The binder covers a largely helical surface of the bacterial ribosomal RNA large subunit methyltransferase H, where leucine, tyrosine and other hydrophobic side chains lie among charged residues, many of them basic. The target sequence is: MPIQIIAVGKQREGHHQLAQEYERRLSRFCKLSVIEVPDEKDPGTASDALVKRALEAEGKRILDRIKPQDVVVALCIEGQMMTSEALSQRVKTWHDQSLSVSFVIGGSLGLADEVIRRADLKMSLSRMTFPHQLARVMLLEQLYRSYKIISGERYHK

The binder is an 85-residue miniprotein with three helices, and its starting sequence is: SAHKAHLLPGGENSEDGVDALKPSYIKEEIEKTKGLVKLYERVIKEDKEENREAYRIMLQDFKEDYEELKELYEEEKAEEARRNQ

The two are predicted to dock like this:
């Protein structure tokens, strides 16, 4: 039943309106919370070491919000692409088992290795890279669609 | 049009066995979908050209759902009226 979305960085205004509307629609299906953790500034002429330290700082903030029993889903481009039906079945199972689920979205630098290692599932919303700002809206839309499918129990087309 | 029932919440296993094909349930889904269409249109209009294409793709899906739901509503409304003679 509890779902949290842990996202690195602040939501921009236009995306915020969409996120709020989905959160409102989801509130009747699950106990959803969206948690923003501070991002680190890109080091500019990025050395790999400075990027790694920034990622580790972001990763610790993420992991501090995750309980040992949480099902952790990391959103990453290398993750598994899932149909809406497949995701809805996962959501139904988690809901029926009263599991606590945390979805994790990295910032512009991506996700720290330690977050990826903690993840129980790696999921991709697209094989193409796209702005991390869109990932929150796309995840919320997919969760809303998942609960509509569960409520319908009818299926895909 | 049973193939469109996936656009509706609450099939046979909904609460009191309420048929999700009732026109009143379809009408509720039409209004929810219409609300999302309007919101996406506004966000696209206000976007400073960073994300418009992604939002247009999502909007097109909802516009298609909206038209399919309207068709389903008219079909089920006509069927209900026929039963009630």

Every structure and outcome described here is computed by prediction rather than measured. In the starting complex, binder Leu36, Leu39, Tyr40 and Val43 on helix 2 lie along target Leu18, Glu21, Tyr22 and Arg25, while helix 3 meets target Arg12, His15, Leu18, Leu134 and Glu141. Each design is built on and compared with the template, the best design so far, which is initially the starting sequence.

The first design changes binder glutamate 12 to histidine, tyrosine 40 to histidine, valine 43 to isoleucine and asparagine 51 to leucine. In the template, Glu12 grazes target Arg154, Tyr40 and Val43 rest on target Leu18, and Tyr40 also lies against target Tyr22 and hydrogen-bonds to it. Asn51 contacts target His15 and Leu134, hydrogen-bonding to the histidine. The predicted outcome for binding is a decline. The variant cannot be placed reliably, so its contacts are unknown. Disrupted hydrogen bonds are a plausible cause, but no one substitution can be blamed.

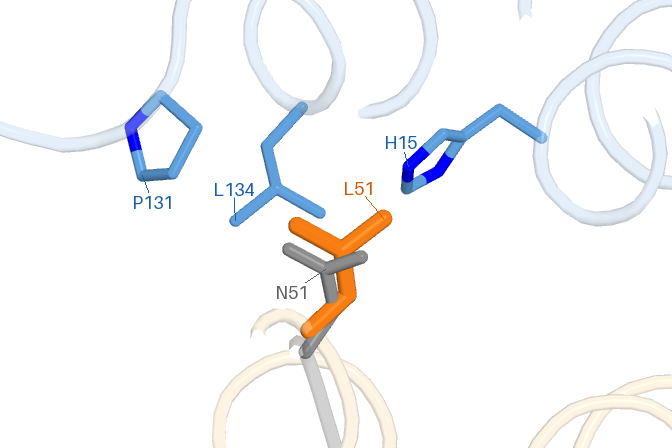
Asparagine 51 (gray) to leucine (orange) is shown with target His15, Pro131 and Leu134 (blue), the variant overlaid on the template's pose. In every panel, a dashed line is a polar contact in that particular model; the description keeps to bonds found in a majority of the models.

The next design changes alanine 5 to asparagine and histidine 6 to leucine, two helix 1 residues without consistent target contact. The computed change in binding is negligible. Asn5 hydrogen-bonds to target His156 and Leu6 brushes target Ile149, while binder Asn51 loses its packing against target Leu134. These small differences may offset one another.

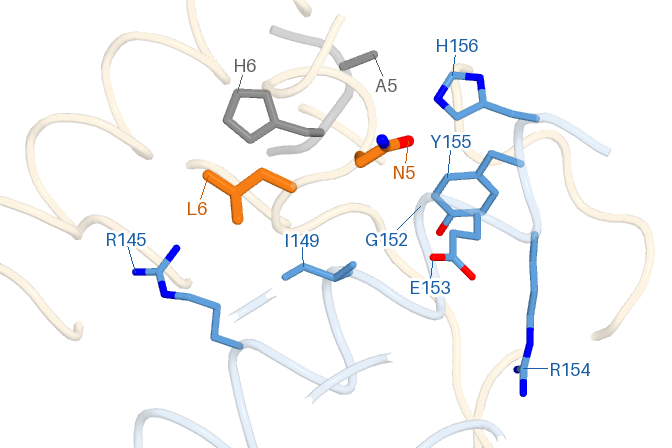
Alanine 5 to asparagine and histidine 6 to leucine are shown near target Arg145, Ile149 and His156.

Histidine 6 to glutamate places an acid at one of those unengaged positions. Under this substitution, predicted affinity for the target holds steady. Glu6 forms a salt bridge with target Arg145 and lies against Ile149, and binder Pro9 meets target Lys148, but Asn51 again loses target Leu134. A surface salt bridge often barely repays the cost of stripping water from its charges, which may apply here.

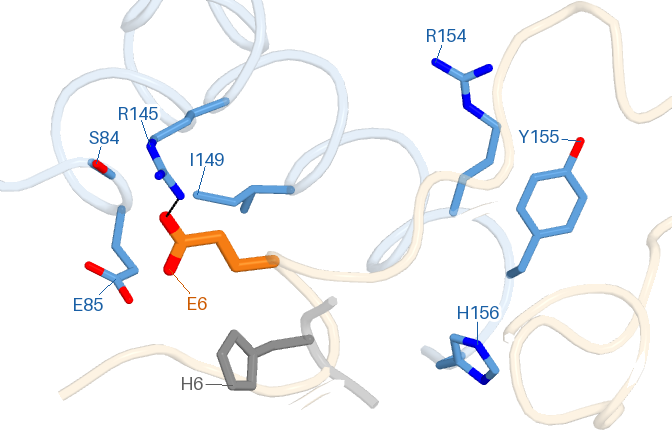
Histidine 6 to glutamate appears with target Arg145, Ile149 and His156.

Glycine 10 to methionine adds a long side chain where helix 1 only skims target Ser151. With methionine present, the binder's hold is expected to stay about the same. Met10 finds no lasting partner. Contacts appear elsewhere, from binder His6, Glu49 and Met58 to target Ile149, Arg12 and Val137 respectively, without evident benefit.

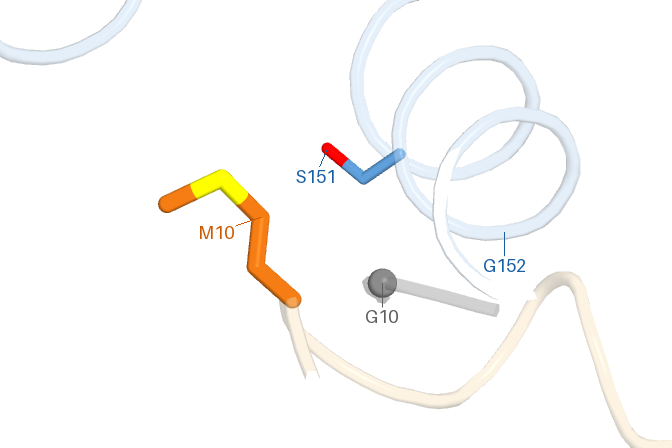
Glycine 10 to methionine is drawn beside target Ser151 and Gly152.

Histidine 6 to aspartate puts a shorter acid in place of the unpartnered histidine. The prediction for binding is no change. Asp6 makes only glancing contact with target His156, probably too little to matter.

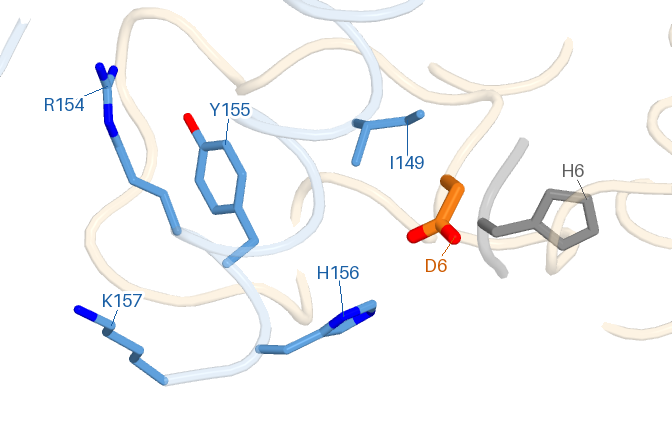
Histidine 6 to aspartate is shown with target Ile149, Arg154 and His156.

Glycine 10 to serine introduces a small polar side chain at the marginal contact with target Ser151. The modelled outcome for binding is no change. Ser10 grazes target Arg154, and binder His6 settles against target Ile149. In this pose, position 10 seems too peripheral for either serine or methionine to contribute.

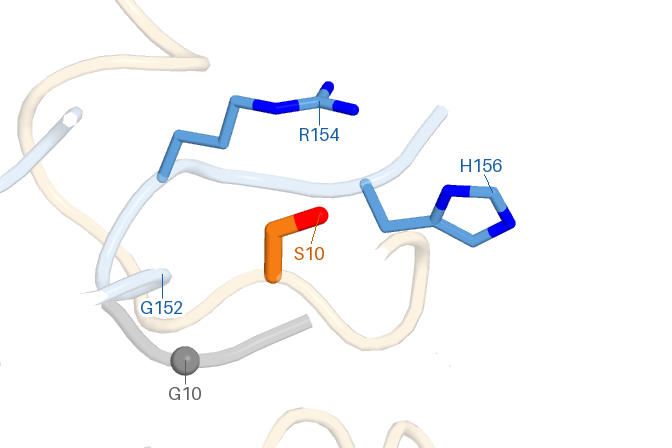
Glycine 10 to serine appears with target Gly152, Arg154 and His156, the template overlaid on the new pose.

Lysine 32 to tyrosine alters helix 2, where the lysine has a backbone hydrogen bond with target Arg25 and sits near the like charge of Arg28. The computed change in binding is a decrease. No dependable bound arrangement emerges. Although the substitution removes an apparent repulsion, a bulky, rigid ring may fit poorly among these charged side chains.

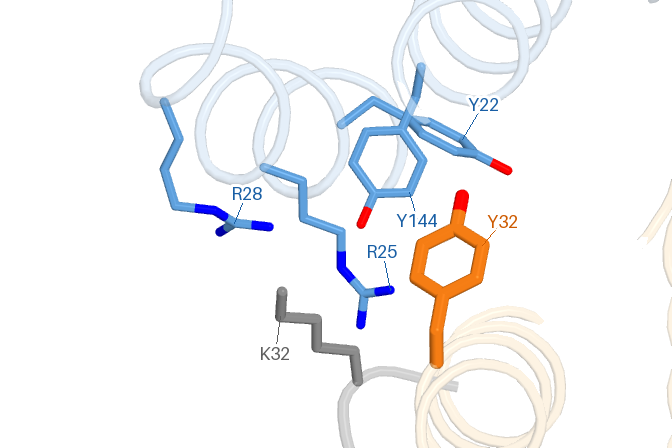
Lysine 32 to tyrosine is shown among target Tyr22, Arg25, Arg28 and Tyr144.

Histidine 3 to methionine falls near the start of helix 1, where the histidine has no regular target partner. Under this substitution, modelled affinity stays level. Met3 is equally unengaged, which probably explains the result.

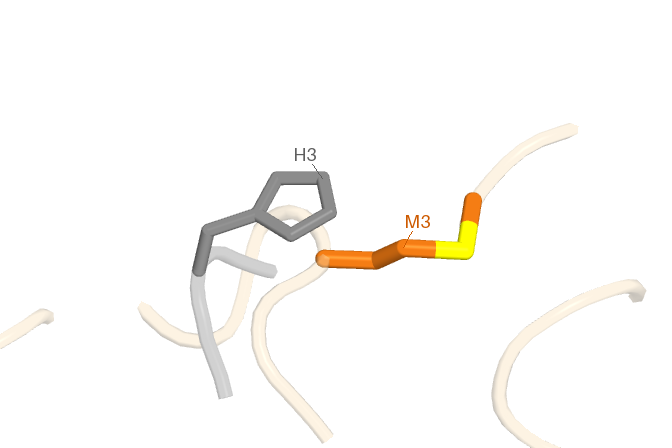
Histidine 3 to methionine is shown with the template overlaid on the new pose and no target residue near enough to draw.

Asparagine 51 to leucine and aspartate 65 to tyrosine are combined on helix 3. Asn51 hydrogen-bonds to target His15 and lies against Leu134, whereas Asp65 only just reaches target Arg145. With both substitutions present, the binder's hold is predicted to loosen. The complex is too uncertain for contacts to be assigned. Both designs containing Leu51 fare worse, which suggests that the polar asparagine is useful, although neither tests the substitution alone.

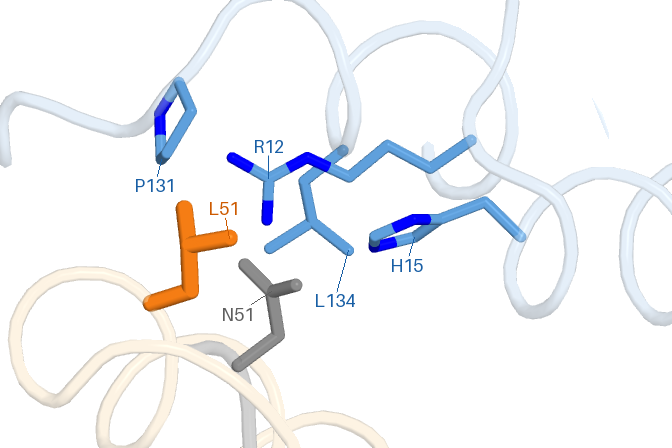
Asparagine 51 to leucine is drawn with target Arg12, His15, Pro131 and Leu134.

Another design changes asparagine 13 to tyrosine and glutamate 50 to histidine. Asn13 on helix 1 has no stable target contact, while Glu50 on helix 3 forms a salt bridge with target Arg12. The prediction is neither a gain nor a loss in binding. Neither new residue engages the target, but binder Glu49 takes over the bridge to Arg12, so a neighboring acid appears to compensate.

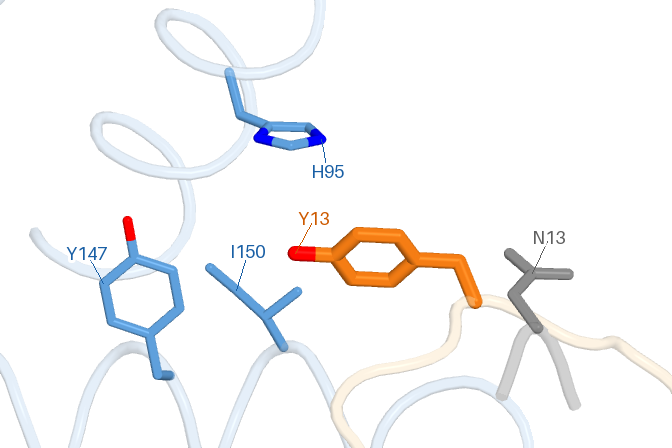
Asparagine 13 to tyrosine appears with target His95, Tyr147 and Ile150, the template overlaid on the new pose.

Lysine 32 to isoleucine puts a branched hydrocarbon where the lysine adjoins target Arg25 and Arg28. The predicted outcome for binding is a decline. As with tyrosine, the binder has no trustworthy placement. Together, the two results suggest that this polar site prefers a flexible, charged side chain to a stiff, largely hydrophobic one.

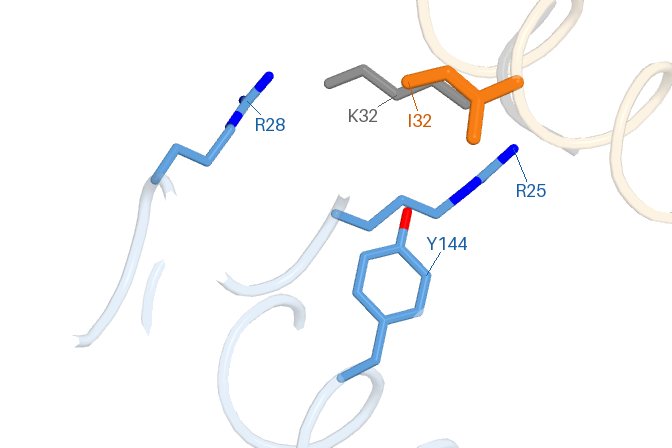
Lysine 32 to isoleucine is shown with target Arg25, Arg28 and Tyr144, the variant overlaid on the template's pose.

Glutamate 29 to tryptophan and leucine 36 to phenylalanine bring two aromatic residues into helix 2. Glu29 forms a salt bridge with target Lys148, and Leu36 nestles against target Tyr22 and Arg25. The computed change in binding is a decrease. Without a reliable pose, the lost charge pair and crowding by the larger side chains both remain possible causes.

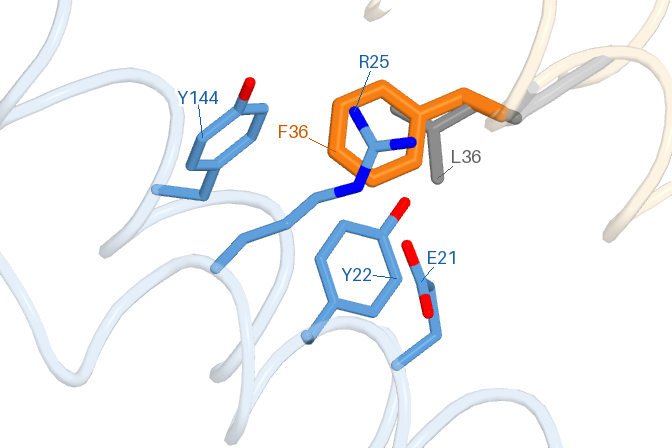
Leucine 36 to phenylalanine is drawn with target Glu21, Tyr22, Arg25 and Tyr144, the variant overlaid on the template's pose.

Histidine 6 to isoleucine is also made on the starting sequence, where the histidine lacks a steady partner. Under this substitution, expected affinity is essentially unchanged. Ile6 brushes target Arg145 and Lys148, binder Glu49 meets target Arg12, and Asn51 loses target Leu134. Neither acidic nor hydrophobic residues at position 6 offer an advantage in this background.

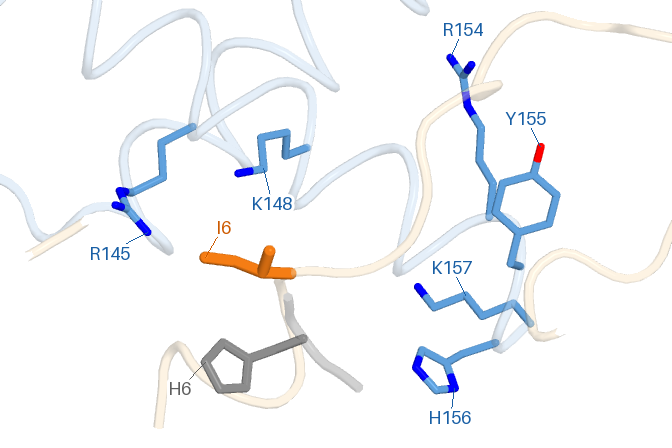
Histidine 6 to isoleucine appears near target Arg145, Lys148 and His156.

The following design changes histidine 6 to leucine, proline 9 to methionine, lysine 32 to glutamate and tyrosine 55 to leucine. His6 is unengaged, Pro9 skims target Lys148 and Ser151, and Lys32 adjoins target Arg25 and Arg28. Tyr55 on helix 3 lies against target His15, Leu18 and Leu134, hydrogen-bonding to His15. With all four present, the binder's hold is predicted to tighten, and this design becomes the template.

The binder shifts on the target. Leu6 now rests on target Lys148, Met9 on target His156, and binder Phe62 on target Arg145. Glu32 keeps the backbone hydrogen bond with target Arg25 and adds salt bridges to Arg28 and Lys148 and a hydrogen bond to Tyr144. Leu55 retains only faint contact with the tyrosine's former partners. Removing a proline may steady helix 1, and the acid complements its basic neighbors, but the individual contributions cannot be separated.

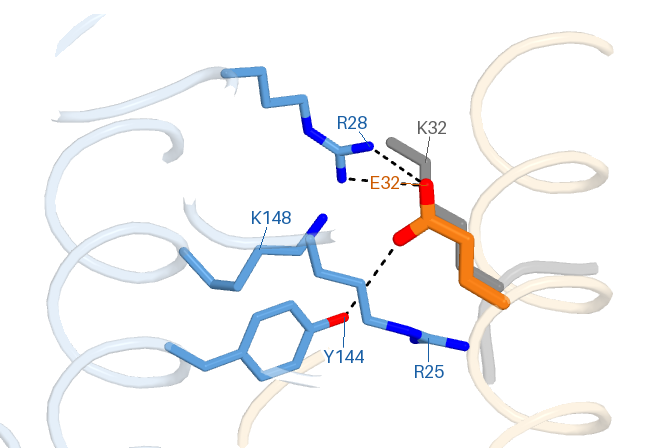
Lysine 32 to glutamate is shown among target Arg25, Arg28, Tyr144 and Lys148.

On this template, histidine 3 to methionine is paired with glutamate 32 to lysine. His3 has no consistent contact, whereas Glu32 bonds with target Arg25, Arg28, Tyr144 and Lys148. The prediction for binding is a large gain, and both substitutions are carried forward.

Met3 lightly touches target Tyr144 and Lys148. Lys32 keeps only the backbone hydrogen bond and again lies near the like charge of target Arg28. The pose moves once more, bringing binder Leu6 against target Phe29 and Tyr144, and binder Ala5 against target Ser151. Binder Glu29, Leu36 and Leu39 lose their respective contacts with target Lys148, Tyr22 and Glu21. Hydrophobic seating of helix 1 may outweigh the lost salt bridges. Met3 alone is neutral in the starting sequence, but the background differs here, so the gain belongs to the pair.

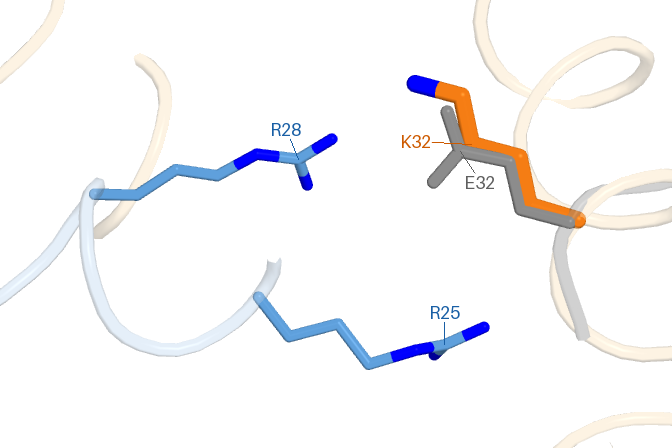
Glutamate 32 to lysine appears with target Arg25 and Arg28, the preceding template overlaid on the new pose.

The next design changes alanine 5 to aspartate, glycine 11 to alanine, isoleucine 26 to leucine and arginine 42 to lysine. Ala5 rests on target Ser151 and Arg42 on helix 2 hydrogen-bonds to target Gln17, while the other two lack steady contacts. The modelled outcome for binding is no change, and the template stays. Asp5 contacts target Ser151, Gly152 and Tyr155 and hydrogen-bonds to His156, but Lys42 has no partner. Among other rearrangements, binder Tyr25 gains a hydrogen bond to target Arg28 and binder Asp47 loses its salt bridge with target Arg12. Gains and losses plausibly cancel.

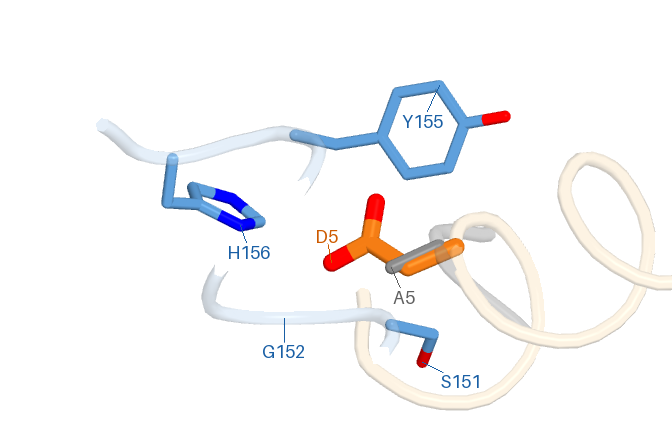
Alanine 5 to aspartate is drawn with target Ser151, Gly152, Tyr155 and His156.

Aspartate 61 to histidine replaces a helix 3 acid that lies close to the like charge of target Glu141. The computed change in binding is negligible, so the substitution is not kept. His61 hydrogen-bonds to target Glu141 and leans on Arg145. Binder Tyr25 again gains target Arg28, and Asp47 again loses target Arg12, a loss that may offset the better local pairing.

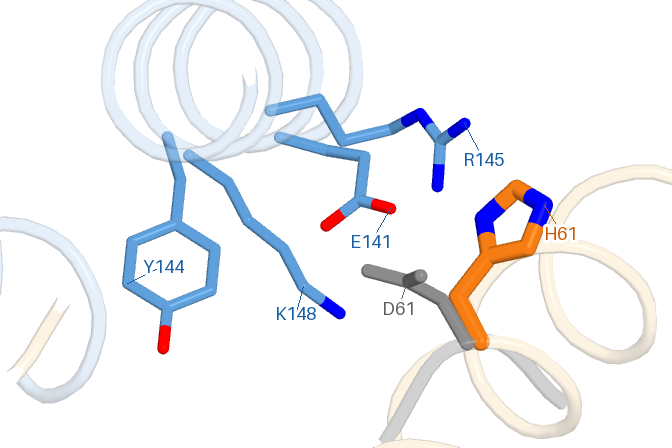
Aspartate 61 to histidine is shown with target Glu141, Tyr144, Arg145 and Lys148.

Glycine 10 to valine adds a compact hydrophobic side chain where helix 1 now grazes target Arg28 and Phe29. With valine present, the binder's hold is expected to tighten, and the substitution is kept. Val10 packs against both residues, probably filling space that glycine leaves empty. Methionine and serine are neutral in the starting background, where position 10 faces a different part of the target, so the benefit may depend on the pose as much as on the side chain.

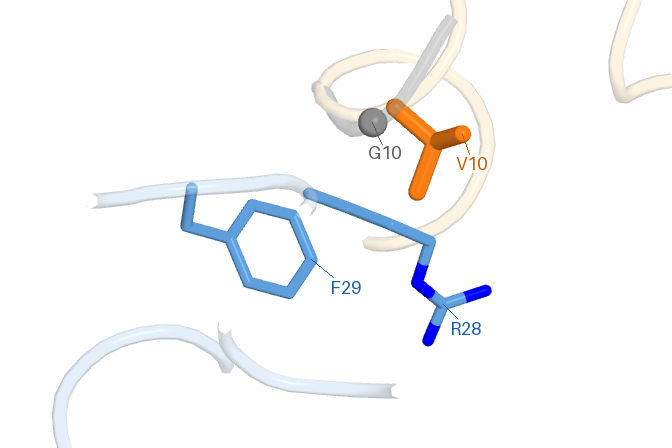
Glycine 10 to valine appears beside target Arg28 and Phe29.

This design is the best of the series, with a confidently modelled interface and predicted binding far better than that of the start. It differs from the start by Met3, Leu6, Met9, Val10 and Leu55, and its sequence is: SAMKALLLMVGENSEDGVDALKPSYIKEEIEKTKGLVKLYERVIKEDKEENREALRIMLQDFKEDYEELKELYEEEKAEEARRNQ

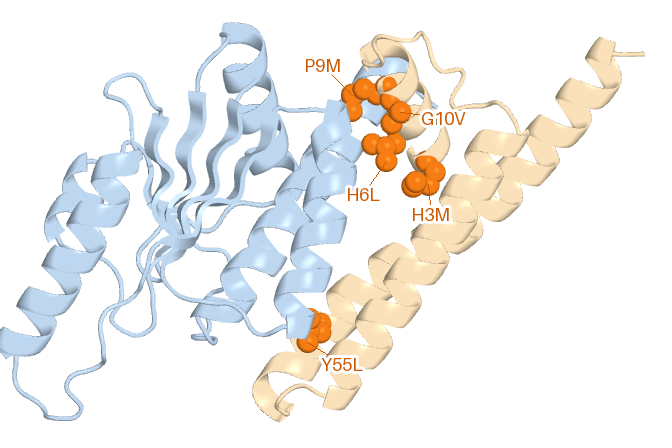
The whole final complex is shown with the target pale blue, the binder pale orange and the side chains that differ from the start as orange spheres.

The predictions favor a binder that brings hydrophobic side chains from all three helices to this target. On helix 1, aliphatic residues at positions 6, 9 and 10 gather around target Phe29, with Leu6 also reaching target Tyr144 and Met9 reaching target Tyr147 and Tyr155. Of these, only Val10 shows a benefit in isolation. On helix 2, Leu36, Leu39 and Val43 cover the target helix from Gly14 to Arg25, and Tyr40 supplies both a ring and a hydrogen bond to target Tyr22. On helix 3, Asn51 and Leu55 meet target Leu134, Met58 meets target Val137 and Met138, and Phe62 meets target Tyr22 and Tyr144. Around this core, binder acids at positions 12, 29, 47, 61 and 65 pair with the target's basic residues, although added salt bridges do not reliably improve predicted binding.

At binder position 32, the predictions favor a flexible, charged residue, with lysine in the best design despite the nearby target arginine, and they disfavor tyrosine and isoleucine. Evidence from combined substitutions also argues, less firmly, against large aromatics at positions 29 and 36 and against leucine at position 51.